The starting design is a helical minibinder of 67 residues that rests on an OmpA-like domain-containing protein from a Bordetella species.

Target: MRWALSLACAGLLLAGCQTVQKGLTPAQIAVLQEEGFKQTDEGWELGLSDKVLFDFDAYAVKPEARENIQRLTRNLLRVGLDRMRLDGHTDNVGAADYNRQLSLRRAQAVADVVTGAGVPAANVAVRGLGATRPVTDNGTTEGRAENRRVAIVIAAE

Starting binder: QLQNLSPDEVNMMLNMRTEMIDKAVEKHGAEGSKEIVREIIRLFAAFFAGKISKEELIRRAKEALSQ

Folding the sequences together gives this model.
């Protein structure tokens, strides 16, 4: 669906066949790569660490992080990338319901910066996923720090 | 109960303590952070006992983390 299906050519010749499917232009991919996005099952994803985004016990995005997100967003808009999802994530410490709420509030705060930089609000989806999608081991300091993040997700379509 | 906290407040404080300890360990390593981690734990214990406010806890923990 949103991954803009591969046109697996029916009747593909083994050696000459390839899926001609891109939701994204080379210029868009170049900007995503320059901004540090990595490919995942859900498209292109950039994780912004909570320690860079927020002070302790805070939901407001720090001034320097706000400026960086605004700049990043303008670069995406310049190449026509004006749709995204913000997924909030936590480590596994604390109650699941609390972590879902915390991650949602933090993702919304980043979404507000993104829409303030020019992405139409209707084009921004926000989710609070709590601790349900770790990217690293919660048993280590580094792993928990990487799991505490807001992800910007740009789908291929 | 030493301080009357809602479940949400308890969760907030537990999350904050973990984040602060992780920050100390990232900056100084496991061995180098031992004194700072002890101080952070002591500060949270004082907060749960009602001996310092959340604001005082955050202020003193930030001072410890800035070392």
């Amino acid at each position: 669906m949103r991954w803009a299906l591969s046109l697996a050519c029916a009747g593909l010749l083994l050696a000459g066949c390839q899926t001609v499917q891109k939701g994204l232009t080379p210029a868009q991919i170049a900007v995503l790569q320059e901004e540090g996005f990595k490919q995942t099952d859900e498209g292109w994803e950039l994780g912004l660490s909570d320690k860079v985004l927020f002070d302790f016990d805070a939901y407001a995005v720090k001034p320097e992080a706000r400026e960086n997100i605004q700049r990043l967003t303008r670069n995406l808009l310049r190449v026509g990338l004006d749709r995204m999802r913000l997924d909030g994530h936590t480590d596994n410490v604390g109650a699941a319901d609390y972590n879902r709420q915390l991650s949602l509030r933090r993702a919304q705060a980043v979404a507000d910066v993104v829409t303030g930089a020019g992405v139409p609000a209707a084009n921004v989806a926000v989710r609070g996923l709590g601790a349900t999608r770790p990217v690293t081991d919660n048993g280590t300091t580094e792993g928990r720090a990487e799991n505490r993040r807001v992800a910007i997700v740009i789908a291929a379509e | 109960q030493l301080q009357n906290l809602s479940p949400d407040e308890v969760n907030m404080m537990l999350n904050m303590r973990t984040e602060m300890i992780d920050k100390a360990v990232e900056k100084h390593g496991a061995e180098g952070s031992k004194e700072i981690v002890r101080e952070i734990i002591r500060l949270f214990a004082a907060f749960f006992a009602g001996k310092i406010s959340k604001e005082e806890l955050i202020r003193r923990a930030k001072e410890a983390l800035s070392q």

The binder's first helix makes most of the contact, running from target Y98 past V93 to R144, R148 and T141. Its third helix meets the target loop carrying D55, F56 and D57, and side chains from both helices gather around F56. Each variant is made from the running best and replaces it only by improving on it. All structures and effects described here are computed, and none is confirmed by experiment.

What happens with N to D at position 15 and D to Y at position 22?

The predicted effect is negative. Binder N15 normally hydrogen-bonds to target N99, while D22 forms salt bridges with target R144 and R148. The variant has no reliable pose; losing the charge pairing may matter, but either mutation could be responsible.

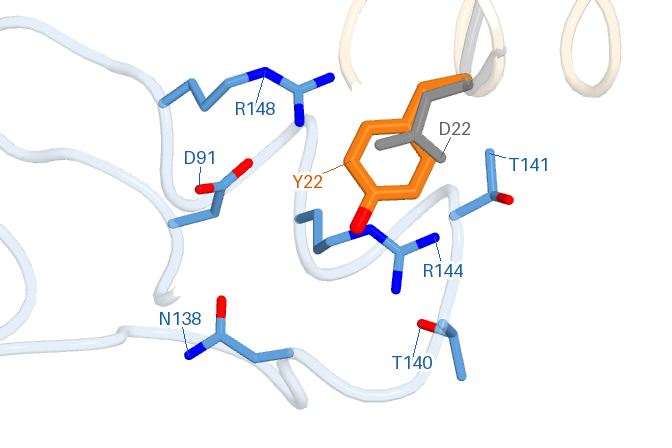
D to Y at position 22 is overlaid on the earlier pose, with the old side chain gray, the new one orange, and target residues including R144 and R148 blue. These views use one predicted model apiece and draw its polar contacts as dashes; some don't hold up in repeat predictions, and the text doesn't count them.

What about N to Q at position 15 with E to D at position 19?

Computed binding goes down sharply, and the binder's placement becomes uncertain. Both mutations preserve chemistry while changing length, which may disturb the hydrogen bond from position 15 to target N99 or the fit of position 19 against target F56 and R148.

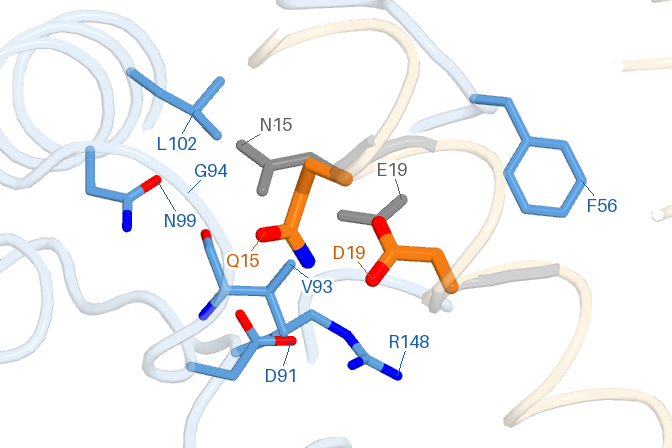
N to Q at position 15 and E to D at position 19 are overlaid on the earlier pose near target F56, N99 and R148.

How does N to H at position 11 fare alongside E to D at position 26?

The pair is computed to be unfavorable. Binder N11 hydrogen-bonds to the backbone of target A95 and leans on Y98, while E26 pairs with target K51. Without a dependable pose for the variant, the cause remains open.

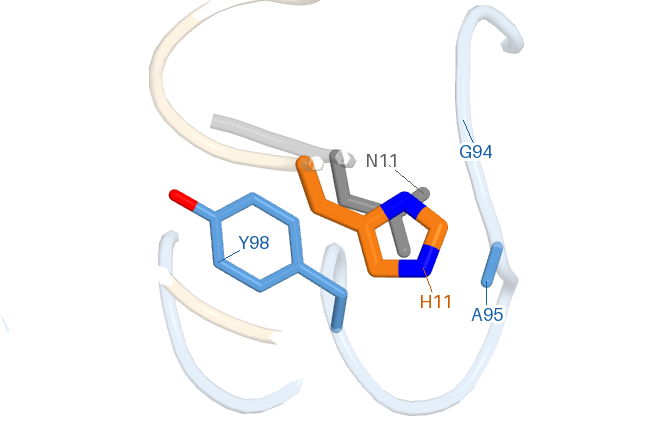
N to H at position 11 appears beside target A95 and Y98.

What follows from N to T at position 11 and M to N at position 16?

This is predicted to be very damaging, with no clear binding arrangement. Threonine may not reach the backbone of target A95, and polar asparagine may poorly replace methionine against target F56 and D57.

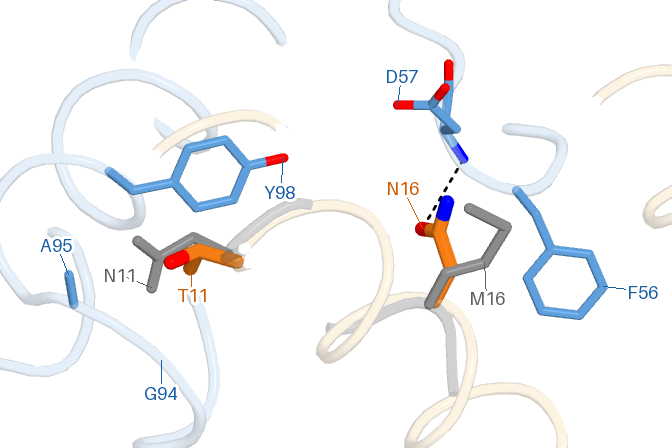
N to T at position 11 and M to N at position 16 appear with target F56, D57, A95 and Y98.

What do M to Y at position 20 and K to Y at position 54 do?

The predicted effect is strongly negative. Binder M20 touches target F56, and K54 forms a salt bridge with target D57. The tyrosines add rigid bulk and remove a charge, either of which might explain the variant's uncertain placement.

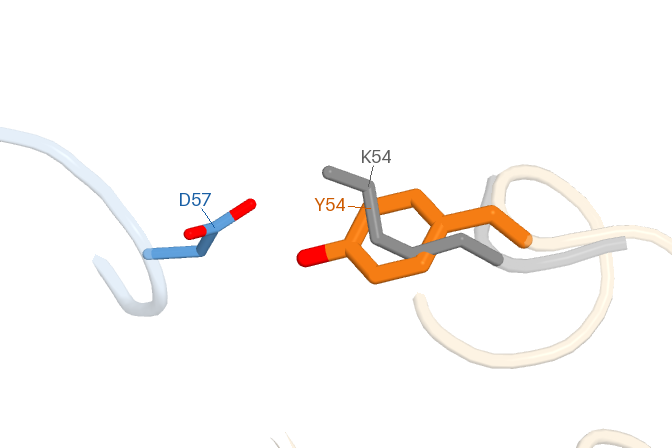
K to Y at position 54 is superimposed on the earlier pose beside target D57.

And T to Y at position 18 with V to Q at position 25?

Computed binding drops steeply, leaving no trustworthy pose. The compact binder residues T18 and V25 sit against target V93 and T141, respectively, where larger replacements may lack room.

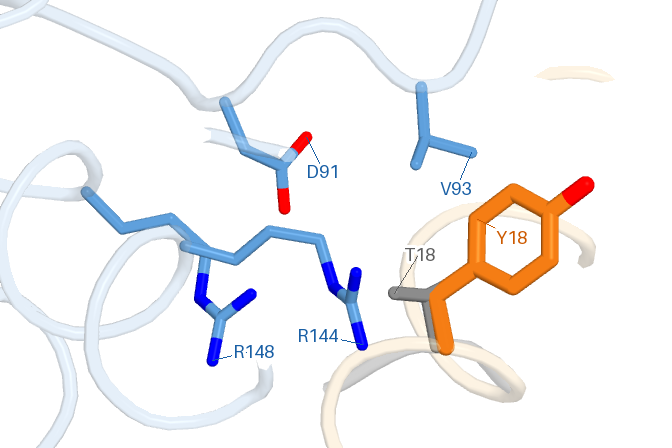
T to Y at position 18 is superimposed on the earlier pose near target V93, R144 and R148.

What is the effect of K to V at position 23?

It is predicted to be tolerated, with about the same result, and is not kept. Binder K23 lies against target F56, whereas valine makes no consistent contact, suggesting that this packing contributes little.

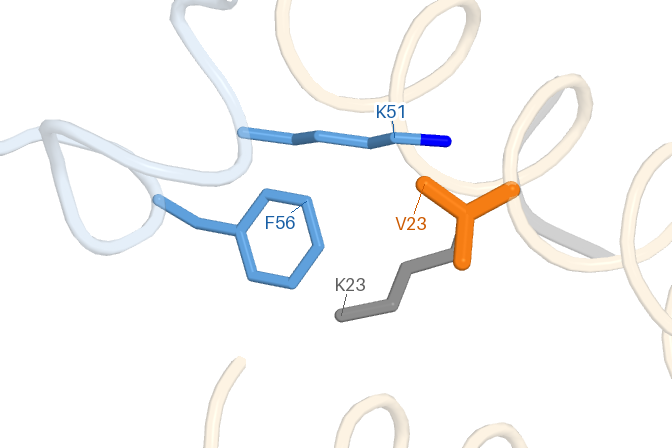
K to V at position 23 is shown with target K51 and F56.

How about E to L at position 26 and K to L at position 62?

Computed binding is essentially unchanged, so the starting design remains the running best. The salt bridges to target K51 and D55 disappear, as does the one between binder K54 and target D57. However, L26 settles against target T141 and E142, and L62 retains contact with target F56, so packing may offset the lost charge pairs.

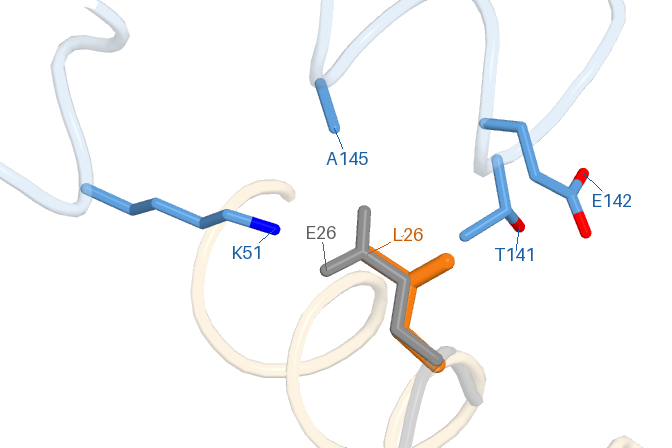
E to L at position 26 is shown among target K51, T141 and E142.

What does N to G at position 11 do by itself?

It is computed to be highly unfavorable, and no reliable complex emerges. Glycine has no side chain to bond with target A95 or rest on Y98, and its flexibility may also weaken the helix.

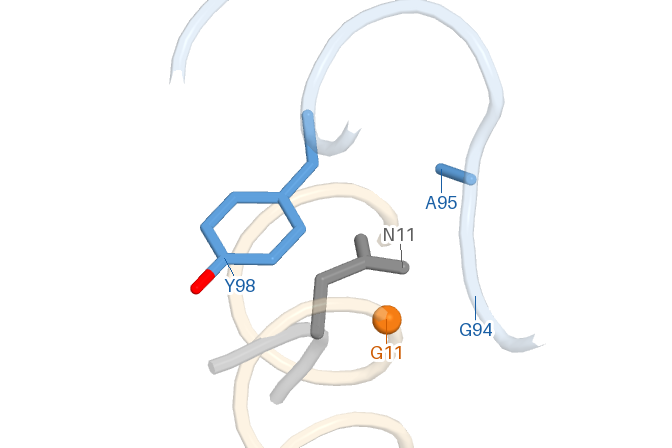
N to G at position 11 appears near target G94, A95 and Y98.

What comes of D to E at position 22 with L to E at position 65?

The predicted effect is strongly negative, with the pose left in doubt. A longer acid at 22 may misalign with target R144 and R148, while a charge at 65 replaces a hydrophobic partner of target F56.

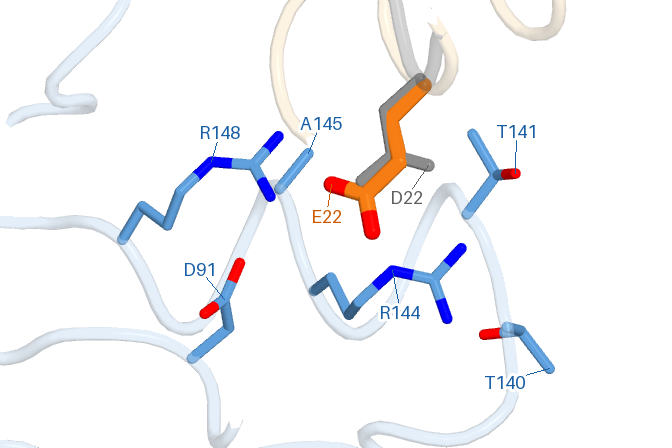
D to E at position 22 is overlaid on the earlier pose near target T141, R144 and R148.

How does K to F at position 62 fare?

Computed binding falls greatly, and the binder cannot be placed with confidence. Lysine offers both a charge for target D55 and a flexible hydrocarbon stretch for F56. Since leucine is tolerated here in a paired variant, the ring's shape may matter more than the missing charge.

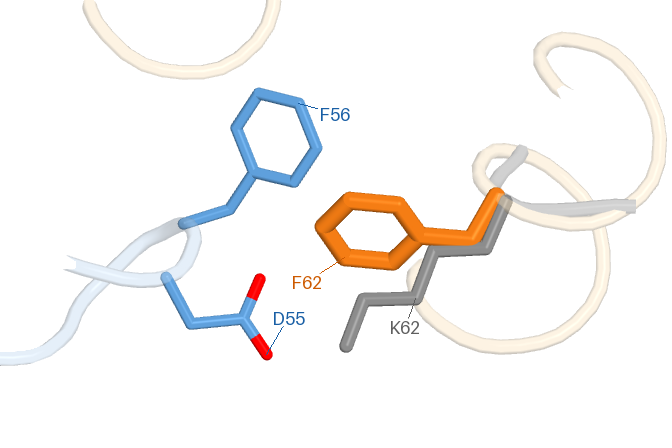
K to F at position 62 is overlaid on the earlier pose beside target D55 and F56.

What happens with E to V at position 19?

The predicted effect is about neutral, and the mutation is not carried forward. Valine gives up the salt bridge to target R106 but still touches F56 and R148, so the charge appears dispensable.

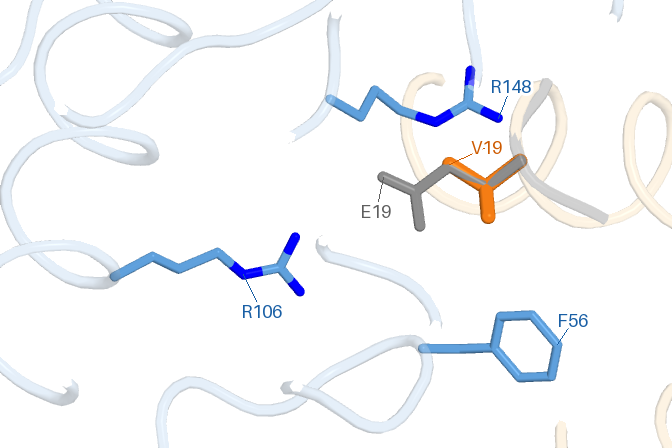
E to V at position 19 is shown with target F56, R106 and R148.

And T to I at position 18?

It is predicted to be severely damaging, with no settled pose. Although binder T18 contacts hydrophobic target V93, charged target residues lie nearby. As with tyrosine, extra bulk may be the problem, or the site may favor threonine's short polar group.

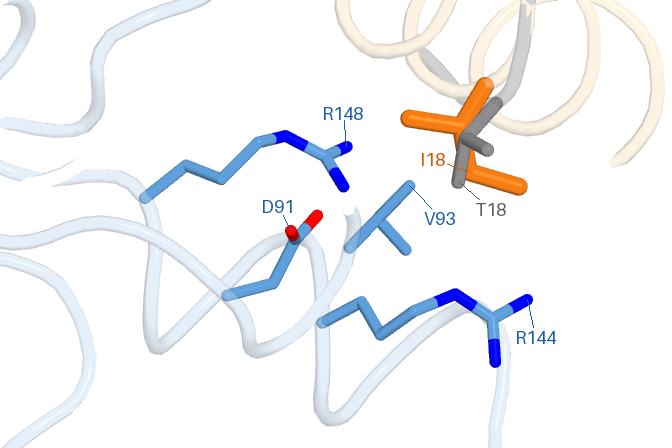
T to I at position 18 appears among target D91, V93, R144 and R148.

What about D to E at position 22 with V to N at position 25?

Computed binding goes far down, and the new contacts cannot be established. The original binder residues both touch target T141, and D22 also pairs with R144 and R148. Glutamate at 22 again accompanies a large loss, which hints at a length requirement without isolating it.

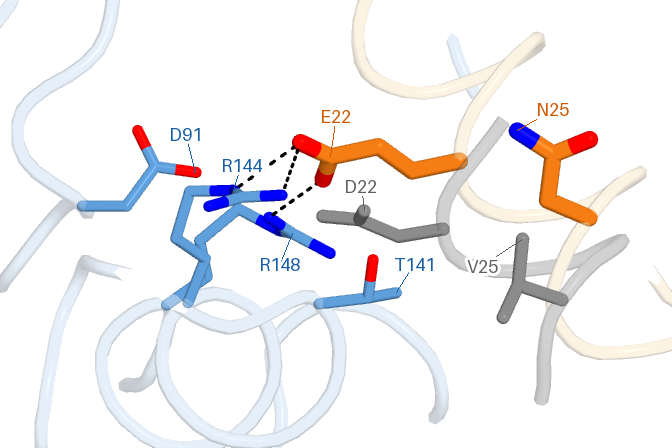
D to E at position 22 and V to N at position 25 appear with target T141, R144 and R148.

What does N to H at position 15 do?

It is computed to be highly favorable, and this variant becomes the running best. Histidine keeps the hydrogen bond to target N99, adds one to the backbone of V93, and nestles against V93, Y98 and L102. Its flat ring with polar nitrogens seems to suit a site offering both hydrophobic surfaces and hydrogen-bond partners.

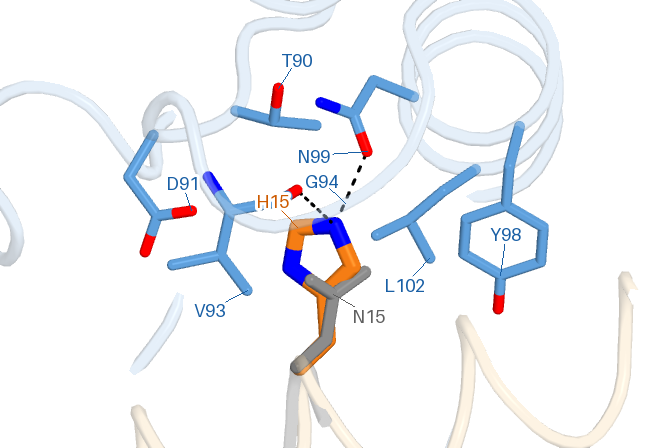
N to H at position 15 is shown among target V93, Y98, N99 and L102.

What follows from M to H at position 12 and A to L at position 46?

Computed binding goes up, and both mutations join the running best. Binder M12 only grazes target Y98, whereas H12 lies against target D57 and hydrogen-bonds to D57 and Y59. Elsewhere, binder D22 and K54 gain packing against target R148 and D57, respectively, while binder E19 and K23 ease away from target F56. The new hydrogen bonds plausibly help. Position 46, in the second helix, makes no lasting target contact before or after, but an indirect contribution remains possible.

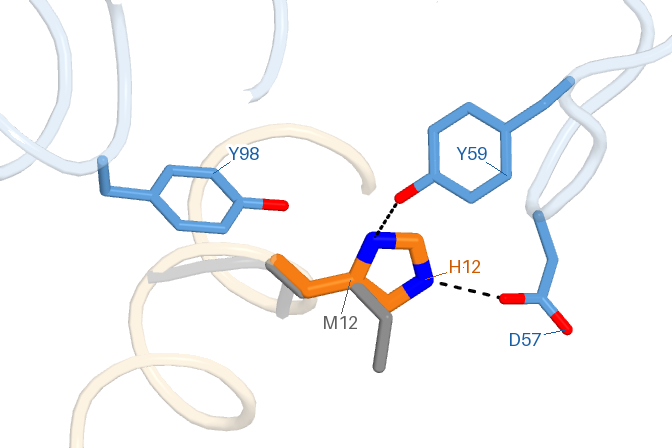
M to H at position 12 appears with target D57, Y59 and Y98.

How do K to D at position 23 and E to L at position 26 fare together?

They are predicted to be advantageous, and both are kept. Position 23 trades a glancing contact with target F56 for a salt bridge to target K51, previously the partner of binder E26. L26 keeps contact with target T141 and adds E142. Leucine at 26 also occurs in an earlier neutral pair that leaves K51 unpaired, so the benefit may come from combining its packing with a relocated acid.

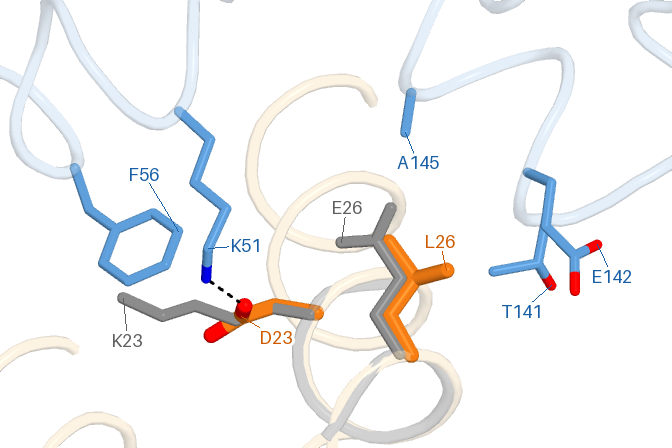
K to D at position 23 and E to L at position 26 appear with target K51, T141 and E142.

What happens with D to E at position 8 and D to L at position 22?

The predicted effect is strongly negative, and no credible pose results. Binder D8 touches target Y98, while D22 pairs with target R144 and R148 despite lying near the like-charged target D91. Leucine would remove that repulsion but also the salt bridges, probably the greater cost, though the mutation at 8 may contribute.

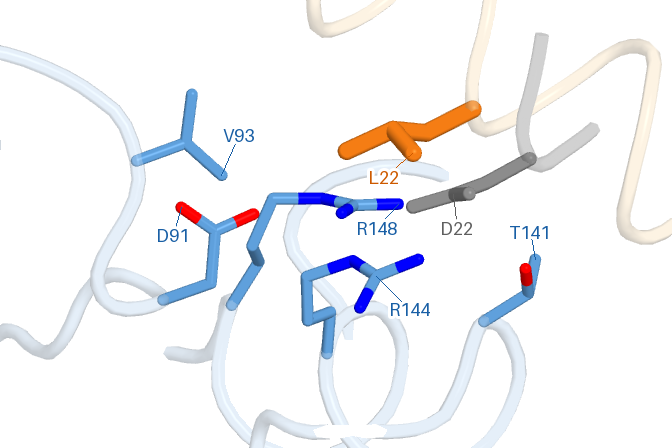
D to L at position 22 is shown near target D91, R144 and R148.

Which design is best overall?

It carries M to H at position 12, N to H at position 15, K to D at position 23, E to L at position 26 and A to L at position 46. Its computed binding is far better than that of the starting design, and its interface is confidently predicted.

Final binder: QLQNLSPDEVNHMLHMRTEMIDDAVLKHGAEGSKEIVREIIRLFALFFAGKISKEELIRRAKEALSQ

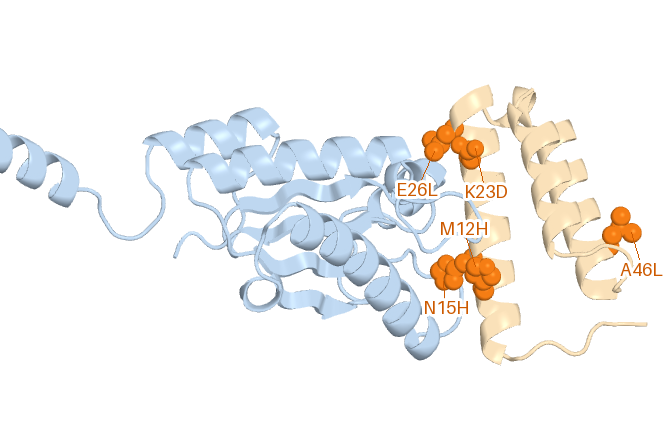
The whole final complex has the target in pale blue, the binder in pale orange, and side chains that differ from the start as orange spheres.

What does this target want from a binder?

The predictions most clearly favor histidine at binder position 15, combining packing and hydrogen bonds among target V93, Y98, N99 and L102. They also favor asparagine at 11 for the backbone of target A95 and a small threonine at 18 beside V93. Evidence from paired mutations supports histidine at 12 facing target D57 and Y59, aspartate at 22 for R144 and R148, and aspartate at 23 for K51, with valine at 25 and leucine at 26 against T141. Around target F56, the favored design retains hydrophobic binder residues M16, M20 and L65, with K54 and K62 meeting the loop's acids.

Position 19 appears able to do without its charge. The predictions argue against glycine at 11, added bulk at 18 and phenylalanine at 62, and, less directly, against replacing the aspartate at 22 or putting polar side chains at 16, 25 or 65.